# Mutations in a minibinder against a hydrogenase maturation protease

The surface covered by the binder was a largely helical patch on the hydrogenase maturation protease of a Hyphomicrobiaceae bacterium, with hydrophobic side chains bordered by polar and acidic ones. All structures were computed, and every effect on binding reported here was calculated rather than measured.

Target sequence: MALTRPLVIGIGNPLAGDDAAGRLVARQLAARTVEFDVAEADGEATRLMSLLGGRKRVVIVDACRSGAPVGTVLKFEAHERPLPVDLSTLSSHGVGLAEAIEFARMLGGLPQHCTVYAIEGACFDLGQMVSQPVLASVDSLAALLREEFVVGLTPDAAC

Starting binder, 88 residues: HLSRRERRRRRRRRMIRMMLRLLKRHFEEAKKAAEESGDEDAEAEFNEIKEIYEELIDLYENHPDEVDAILDVIARLFEALFGFFRRR

The predicted pose of the binder on its target:
């Protein structure tokens, strides 16, 4: 029986510069809404599989280093196709995330909607502050997700 | 000259082996947690996990071509382990 409340999972190390991005999105959402559940994770596959289980809709937010301009937000629909190989190698959490998604898919537990947002970061060193472009993207993505989930459980049927 | 179907079967079997290694690790963690807790409820819950784990190993070793059955038991074992650790 799948839970109807969407879940947002923020992945990252909050002490490592731009690697905090996913956790910051999750924390902004947790502070302001009751329409969805929020979780934070370090990217280990079993914990992620546990979070995916029983959900109809999950959004995952992570950081990456792909060569795009810092602050770029990449979007992948994992329920439609596997995550690209470059994401799994360009995020320190990508291997665990890709494993969790593919194990869940094989076991029949992947949510009907599973979206991954990856925020391009510049600096991932311990003790570094989050860069300004990443903070801006954190704010924008959190606002977008609030709008998407608050407006409707049936997205964008309104016209 | 591997067919698309044979490549998919190889990938599936590789994924099953990866999941088995992960399950073995979590099984041993659950065993240790149950033993250290001294809690009768934790021990009983672990014994249920142990039965599922033993079913999986028997099925994998003696009926390796029953892939759907193996995947079903894998799913049950993950769920049991998730429940065990969530309650702890």
């Amino acid at each position: 029986m799948a839970l109807t409340r969407p879940l947002v999972i923020g992945i990252g190390n909050p002490l490592a510069g731009d690697d905090a991005a996913g956790r910051l999105v999750a924390r902004q959402l947790a502070a302001r809404t009751v329409e969805f559940d929020v979780a934070e994770a370090d990217g280990e596959a079993t914990r992620l599989m546990s979070l995916l289980g029983g959900r109809k809709r999950v959004v995952i937010v992570d950081a990456c280093r792909s060569g795009a301009p810092v602050g770029t937000v990449l979007k992948f629909e994992a329920h439609e196709r596997p995550l690209p190989v470059d994401l799994s190698t360009l995020s320190s959490h990508g291997v665990g995330l890709a494993e969790a998604i593919e194990f869940a898919r094989m076991l029949g537990g992947l949510p009907q909607h599973c979206t991954v947002y990856a925020i391009e970061g510049a600096c991932f060193d311990l003790g570094q502050m989050v860069s300004q472009p990443v903070l801006a993207s954190v704010d924008s993505l959190a606002a977008l997700l609030r709008e998407e989930f608050v407006v409707g459980l049936t997205p964008d049927a309104a016209c | 000259h591997l067919s698309r179907r044979e490549r998919r079967r190889r990938r599936r079997r590789r994924m099953i082996r990866m999941m088995l290694r992960l399950l073995k690790r979590h099984f041993e963690e659950a065993k240790k947690a149950a033993e250290e807790s001294g809690d009768e409820d934790a021990e009983a819950e672990f014994n249920e996990i142990k039965e599922i784990y033993e079913e999986l190993i028997d099925l994998y070793e003696n009926h390796p071509d029953e892939v759907d059955a193996i995947l079903d038991v894998i799913a049950r074992l993950f769920e049991a382990l998730f429940g065990f650790f969530r309650r702890r």

On the target, Phe103, Met106 and Leu107 lay beside Glu99 and Glu102, while Glu44, Thr46, Met49 and Ser50 formed an adjoining stretch. The binder met this surface with helices 1 and 3. Each step was made on, and compared with, the current lead, initially the starting binder. All mutations were in the binder.

## 1. p.Met15Tyr

With p.Met15Tyr, predicted binding suffered greatly. Met15 in helix 1 had rested against target Glu102, Phe103 and Met106, and the variant could not be placed reliably. A rigid ring probably fitted this site less well than flexible methionine. The lead was unchanged.

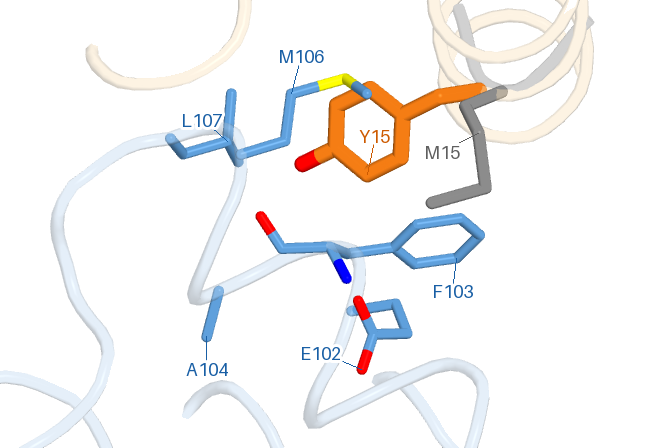
Close-up of p.Met15Tyr laid onto the earlier pose, with the old side chain gray, the new one orange, and target residues, including Glu102, Phe103 and Met106, blue. Only one of the repeated predictions is pictured each time, with dashes for its possible hydrogen bonds; only those that persist from model to model count as bonds in the text.

## 2. p.Arg12Ile and p.Phe82Leu

When p.Arg12Ile and p.Phe82Leu were assessed, the binder was predicted to underperform the current lead by far. In helix 1, Arg12 had lain against target Met106, which isoleucine only grazed. In helix 3, Phe82 had covered target Thr46, Met49 and Ser50, whereas leucine reached only Ser50. Binder Ala75 also lost target Leu107. Either smaller side chain may have left surface uncovered, and neither was kept.

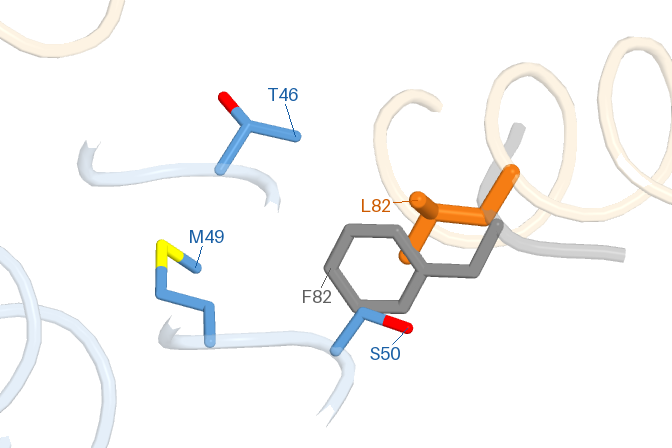
Close-up of p.Phe82Leu with target Thr46, Met49 and Ser50.

## 3. p.Arg25Tyr and p.Phe82Gln

Introducing p.Arg25Tyr and p.Phe82Gln sent predicted binding far below that of the current lead. No dependable pose emerged. Tyrosine lacked the charge for the salt bridge from Arg25, in helix 1, to target Glu44, and glutamine put a polar amide where a ring had met target Met49. Either could have been responsible, and both were discarded.

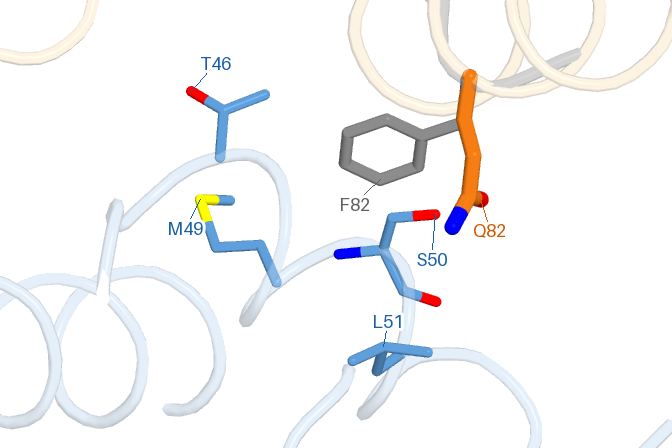
Close-up of p.Phe82Gln laid onto the earlier pose, with target Thr46, Met49, Ser50 and Leu51.

## 4. p.Leu71Phe

For p.Leu71Phe, modelled binding worsened sharply. Leu71 in helix 3 had nestled against target Met106 and Leu107, and the variant's position on the target was uncertain. Since hydrophobic character was preserved, the ring's size or shape was the likelier problem. Leucine was retained.

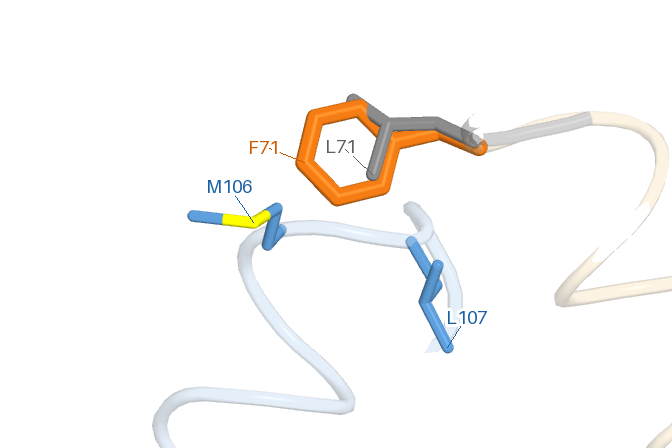
Close-up of p.Leu71Phe laid onto the earlier pose, with target Met106 and Leu107.

## 5. p.Met18Arg and p.Ala33Ile

Assessed with p.Met18Arg and p.Ala33Ile, the binder was predicted to perform much like the current lead. Arg18 in helix 1 preserved methionine's packing against target Glu99 and Phe103 and added a salt bridge to Glu99. Position 33, in the same helix, made no lasting target contact with either side chain. The bridge brought no evident net gain, and the lead stood.

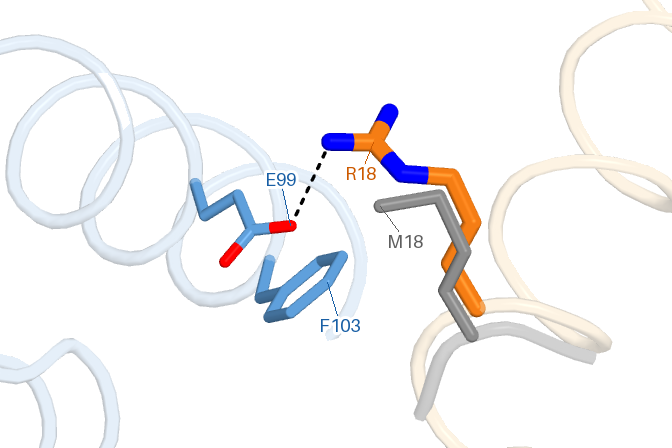
Close-up of p.Met18Arg with target Glu99 and Phe103.

## 6. p.Leu71Val and p.Ile74Phe

Placing p.Leu71Val and p.Ile74Phe on the binder brought computed binding steeply down. Both original helix 3 residues had touched target Leu107, with Leu71 also meeting Met106, and the variant had no trustworthy pose. Shortening one side chain while enlarging its neighbor may have spoiled their joint fit. The pair was dropped.

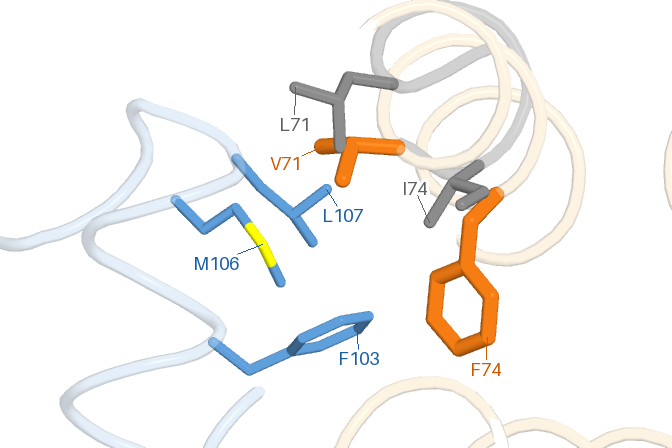
Close-up of p.Leu71Val and p.Ile74Phe with target Phe103, Met106 and Leu107.

## 7. p.Arg12Lys and p.Phe82Met

With p.Arg12Lys and p.Phe82Met, predicted binding suffered heavily. Lys12 still reached target Met106. Met82 kept target Thr46 and Ser50 but lost Met49, and binder Phe78 exchanged its contact with target Leu107 for one with Ser50. Poorer hydrophobic packing along helix 3 was a plausible cause, although the mutations were not separated. Neither was adopted.

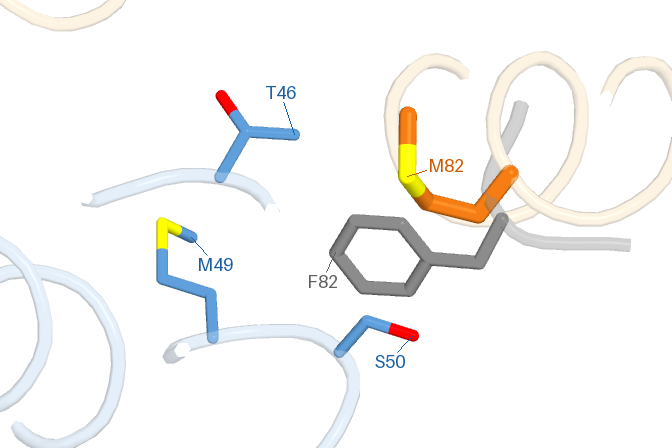
Close-up of p.Phe82Met with target Thr46, Met49 and Ser50.

## 8. p.Asp39Ser

On assessment of p.Asp39Ser, the binder was predicted to outperform the current lead. Position 39 lay in a loop and had no persistent target contact before or after losing its negative charge, so the contacts did not explain the gain. This variant became the current lead.

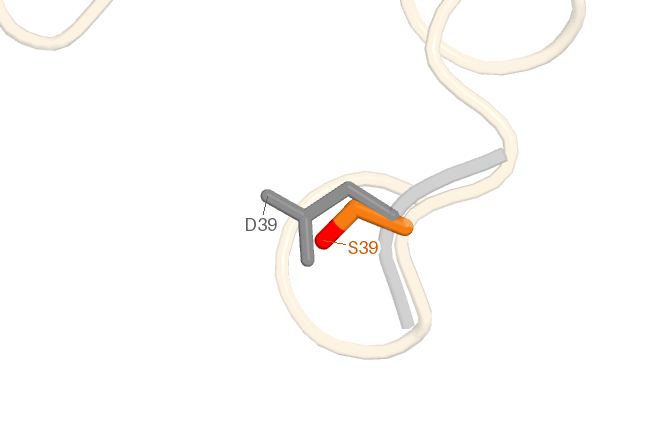
Close-up of p.Asp39Ser, with the old binder laid onto the new pose and no target residue near enough to draw.

## 9. p.Leu22Ile and p.Phe82Trp

Introducing p.Leu22Ile and p.Phe82Trp left expected binding far below that of the current lead. Leu22 in helix 1 had brushed target Glu44, Ala45, Thr46 and Phe103, while Phe82 in this lead rested on Thr46 and Ser50. The variant could not be positioned with any certainty. Isoleucine's branching near the backbone or tryptophan's bulk may have interfered, and both were set aside.

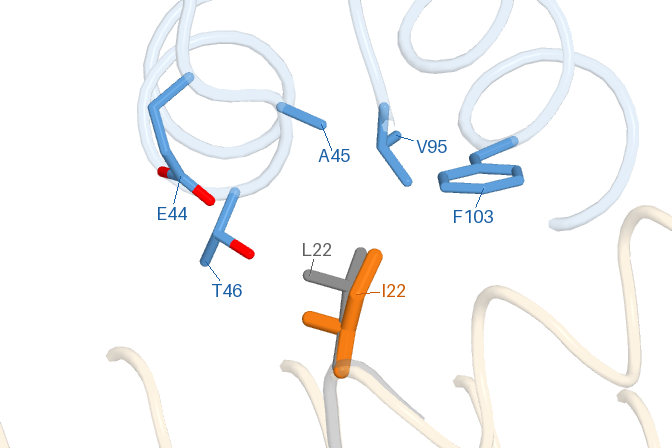
Close-up of p.Leu22Ile laid onto the earlier pose, with target Glu44, Ala45, Thr46, Val95 and Phe103.

## 10. p.Arg12Gln and p.Leu71Trp

For p.Arg12Gln and p.Leu71Trp, modelled binding deteriorated greatly. Arg12 had only skimmed target Met106 in this lead, whereas Leu71 sat against Met106 and Leu107. No reliable pose was obtained. Together with steps 4 and 6, this suggested a site suited to leucine's dimensions, though glutamine may have contributed. The lead was retained.

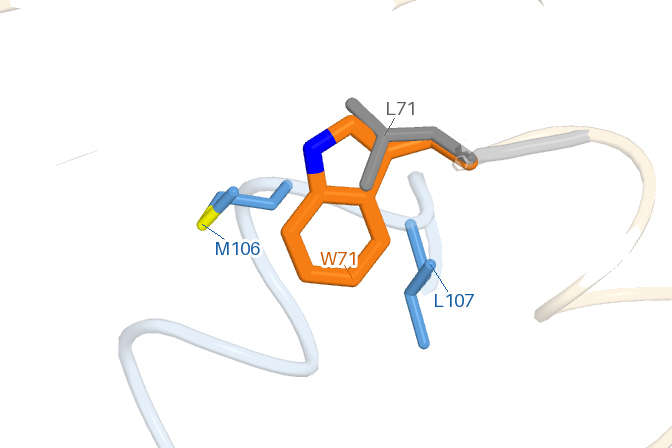
Close-up of p.Leu71Trp laid onto the earlier pose, with target Met106 and Leu107.

## 11. p.Met18Arg and p.His26Asn

Assessed with p.Met18Arg and p.His26Asn, the binder surpassed the current lead in predicted binding. Arg18 again paired its positive charge with target Glu99 while lying against Phe103. Asn26 in helix 1 preserved histidine's hydrogen bond and packing with target Thr46. Elsewhere, binder Arg86 gained a hydrogen bond to target Ser50, and binder Arg11 lost a salt bridge to target Glu102. The same Arg18 bridge had accompanied a flat result in step 5, so it could not be given sole credit. Both mutations entered the current lead.

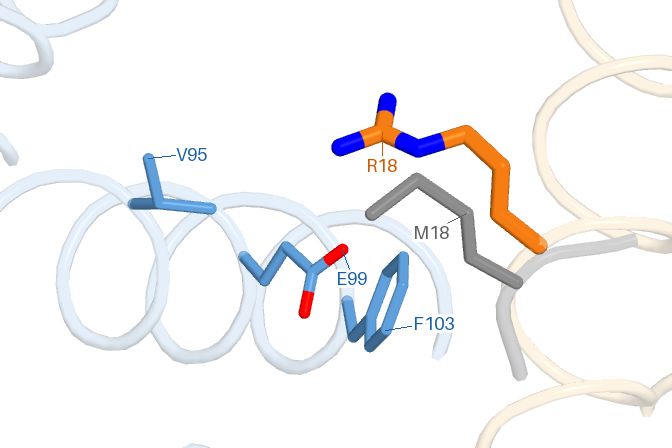
Close-up of p.Met18Arg with target Val95, Glu99 and Phe103.

## 12. p.Met19Leu and p.Phe85Glu

Placing p.Met19Leu and p.Phe85Glu on the binder lowered predicted binding drastically. Met19 in helix 1 had spanned target Phe103, Met106 and Leu107, but leucine missed Met106. Glu85 in helix 3 grazed target Gly53 and Gly54, where phenylalanine had made no steady contact. The pose shifted: binder Leu22 settled against target Thr46, while binder Asn26 lost Thr46 and binder Arg12 lost Met106. Either leucine's shorter reach or the new charge could have prompted the move. Neither mutation was kept.

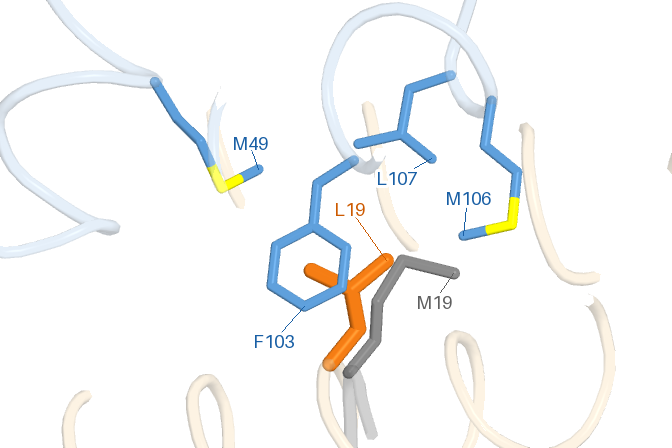
Close-up of p.Met19Leu with target Met49, Phe103, Met106 and Leu107.

## 13. p.Arg18Thr and p.Phe82His

With p.Arg18Thr and p.Phe82His, computed binding suffered severely. Thr18 still met target Phe103 but could not form the salt bridge to Glu99. His82 touched and hydrogen-bonded to target Ser50, giving up Thr46 and Met49. Binder Phe78 also lost target Leu107, and binder Arg86 lost its bond to Ser50. The new hydrogen bond apparently did not offset these losses, and the lead stood.

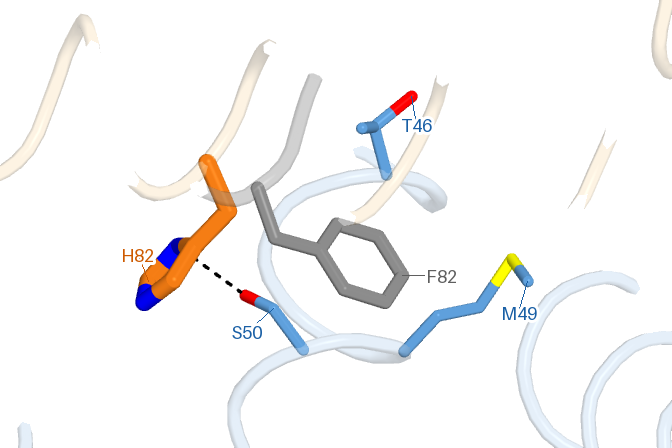
Close-up of p.Phe82His with target Thr46, Met49 and Ser50.

## 14. p.Ala33Ile and p.Asn62Arg

When p.Ala33Ile and p.Asn62Arg were assessed, the binder was expected to perform about as well as the current lead. Neither position 33 in helix 1 nor position 62 in helix 2 engaged the target steadily, before or after. The added bulk and charge presumably lay too far away to matter, and were not carried forward.

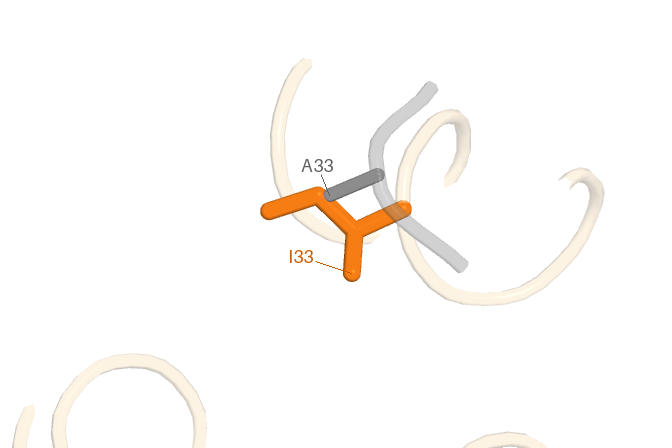
Close-up of p.Ala33Ile, with no target residue near enough to draw.

## 15. p.Arg11Tyr and p.Leu81Phe

Introducing p.Arg11Tyr and p.Leu81Phe raised predicted binding above that of the current lead. Arg11 in helix 1 had no stable target contact in this lead, whereas tyrosine hydrogen-bonded to target Glu102 and lay against Met106. A hydroxyl on a ring suited these adjacent acidic and hydrophobic residues. Position 81 in helix 3 remained without steady target contact, making Tyr11 the likelier contributor, though it was never tested alone. Both joined the current lead.

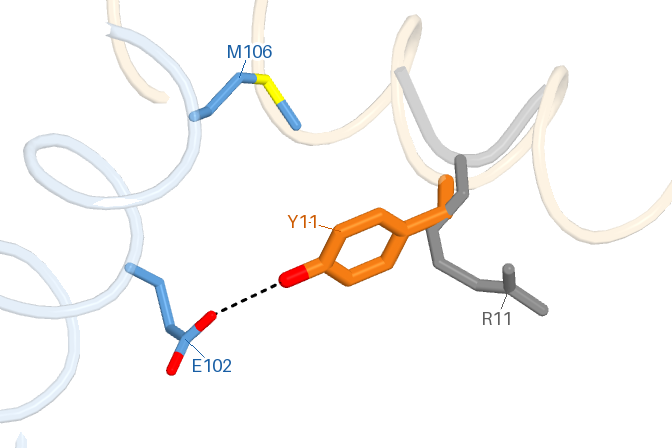
Close-up of p.Arg11Tyr with target Glu102 and Met106.

## 16. p.Phe78Leu and p.Phe85Ala

For p.Phe78Leu and p.Phe85Ala, modelled binding fell sharply. Phe78 in helix 3 had bridged target Met49 and Leu107, but leucine reached only Met49. Ala85 lost phenylalanine's faint contact with target Arg47. Loss of the Phe78 contact with Leu107 had also accompanied the declines in steps 7 and 13, suggesting that it mattered. Both phenylalanines were retained.

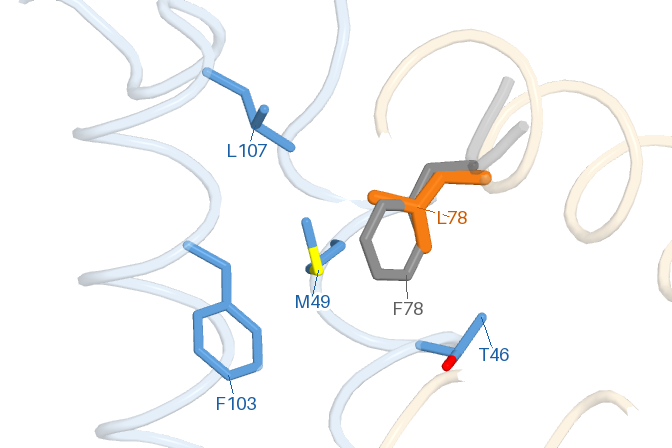
Close-up of p.Phe78Leu with target Thr46, Met49, Phe103 and Leu107.

## 17. p.Asp72Ala and p.Arg86Asp

Assessed with p.Asp72Ala and p.Arg86Asp, the binder roughly matched the current lead in predicted binding. Position 72 in helix 3 made no lasting target contact in either form. Further along that helix, Asp86 replaced arginine's hydrogen bond to target Ser50 with a salt bridge to target Arg47, perhaps an even exchange. The lead was unchanged.

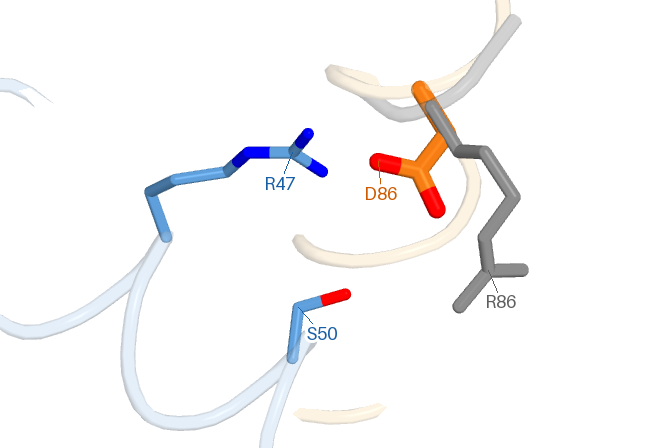
Close-up of p.Arg86Asp with target Arg47 and Ser50.

## The resulting design

The best design overall came from step 15 and carried p.Arg11Tyr, p.Met18Arg, p.His26Asn, p.Asp39Ser and p.Leu81Phe. It was predicted to bind far better than the starting binder, with a confidently modelled interface.

Final sequence: HLSRRERRRRYRRRMIRRMLRLLKRNFEEAKKAAEESGSEDAEAEFNEIKEIYEELIDLYENHPDEVDAILDVIARLFEAFFGFFRRR

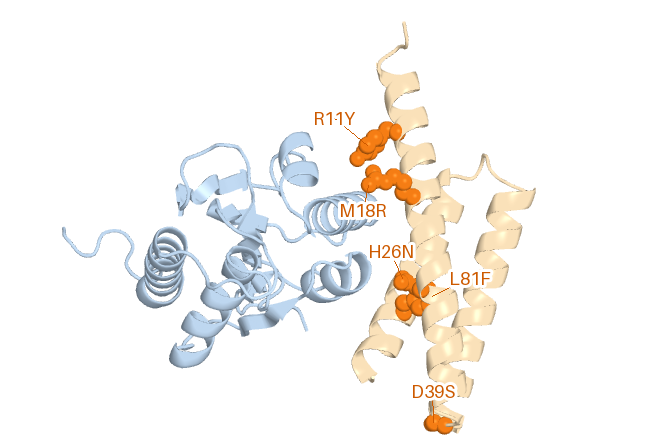
The whole final complex, with the target pale blue, the binder pale orange and side chains differing from the start shown as orange spheres.

## What the predictions favored

The predictions favored a closely fitted hydrophobic center. Binder Met15 and Met19 supplied flexible chains against target Phe103 and Met106, with Leu22 also on Phe103. Aliphatic Leu71 and Ile74 met target Leu107, aromatic Phe78 spanned Met49 and Leu107, and Phe82 covered Thr46, Met49 and Ser50.

At the rim, the better designs paired polar groups with packing: binder Tyr11 at target Glu102 and Met106, Arg18 at Glu99 and Phe103, and Asn26 at Thr46. Binder Arg12 rested on target Met106, and position 86 appeared to accept either charge. A new salt bridge did not guarantee a predicted gain, while the benefit of Ser39 arose away from the interface and remained unexplained.

The clearest changes to avoid were tyrosine at binder position 15 and phenylalanine at 71, each tested alone. Every variant replacing Arg12, Met19, Leu22, Arg25, Ile74, Phe78, Phe82 or Phe85 also fared far worse, although always with a second mutation present. On balance, the predictions favored preserving the size and shape of the central side chains and seeking additional contacts at the edge.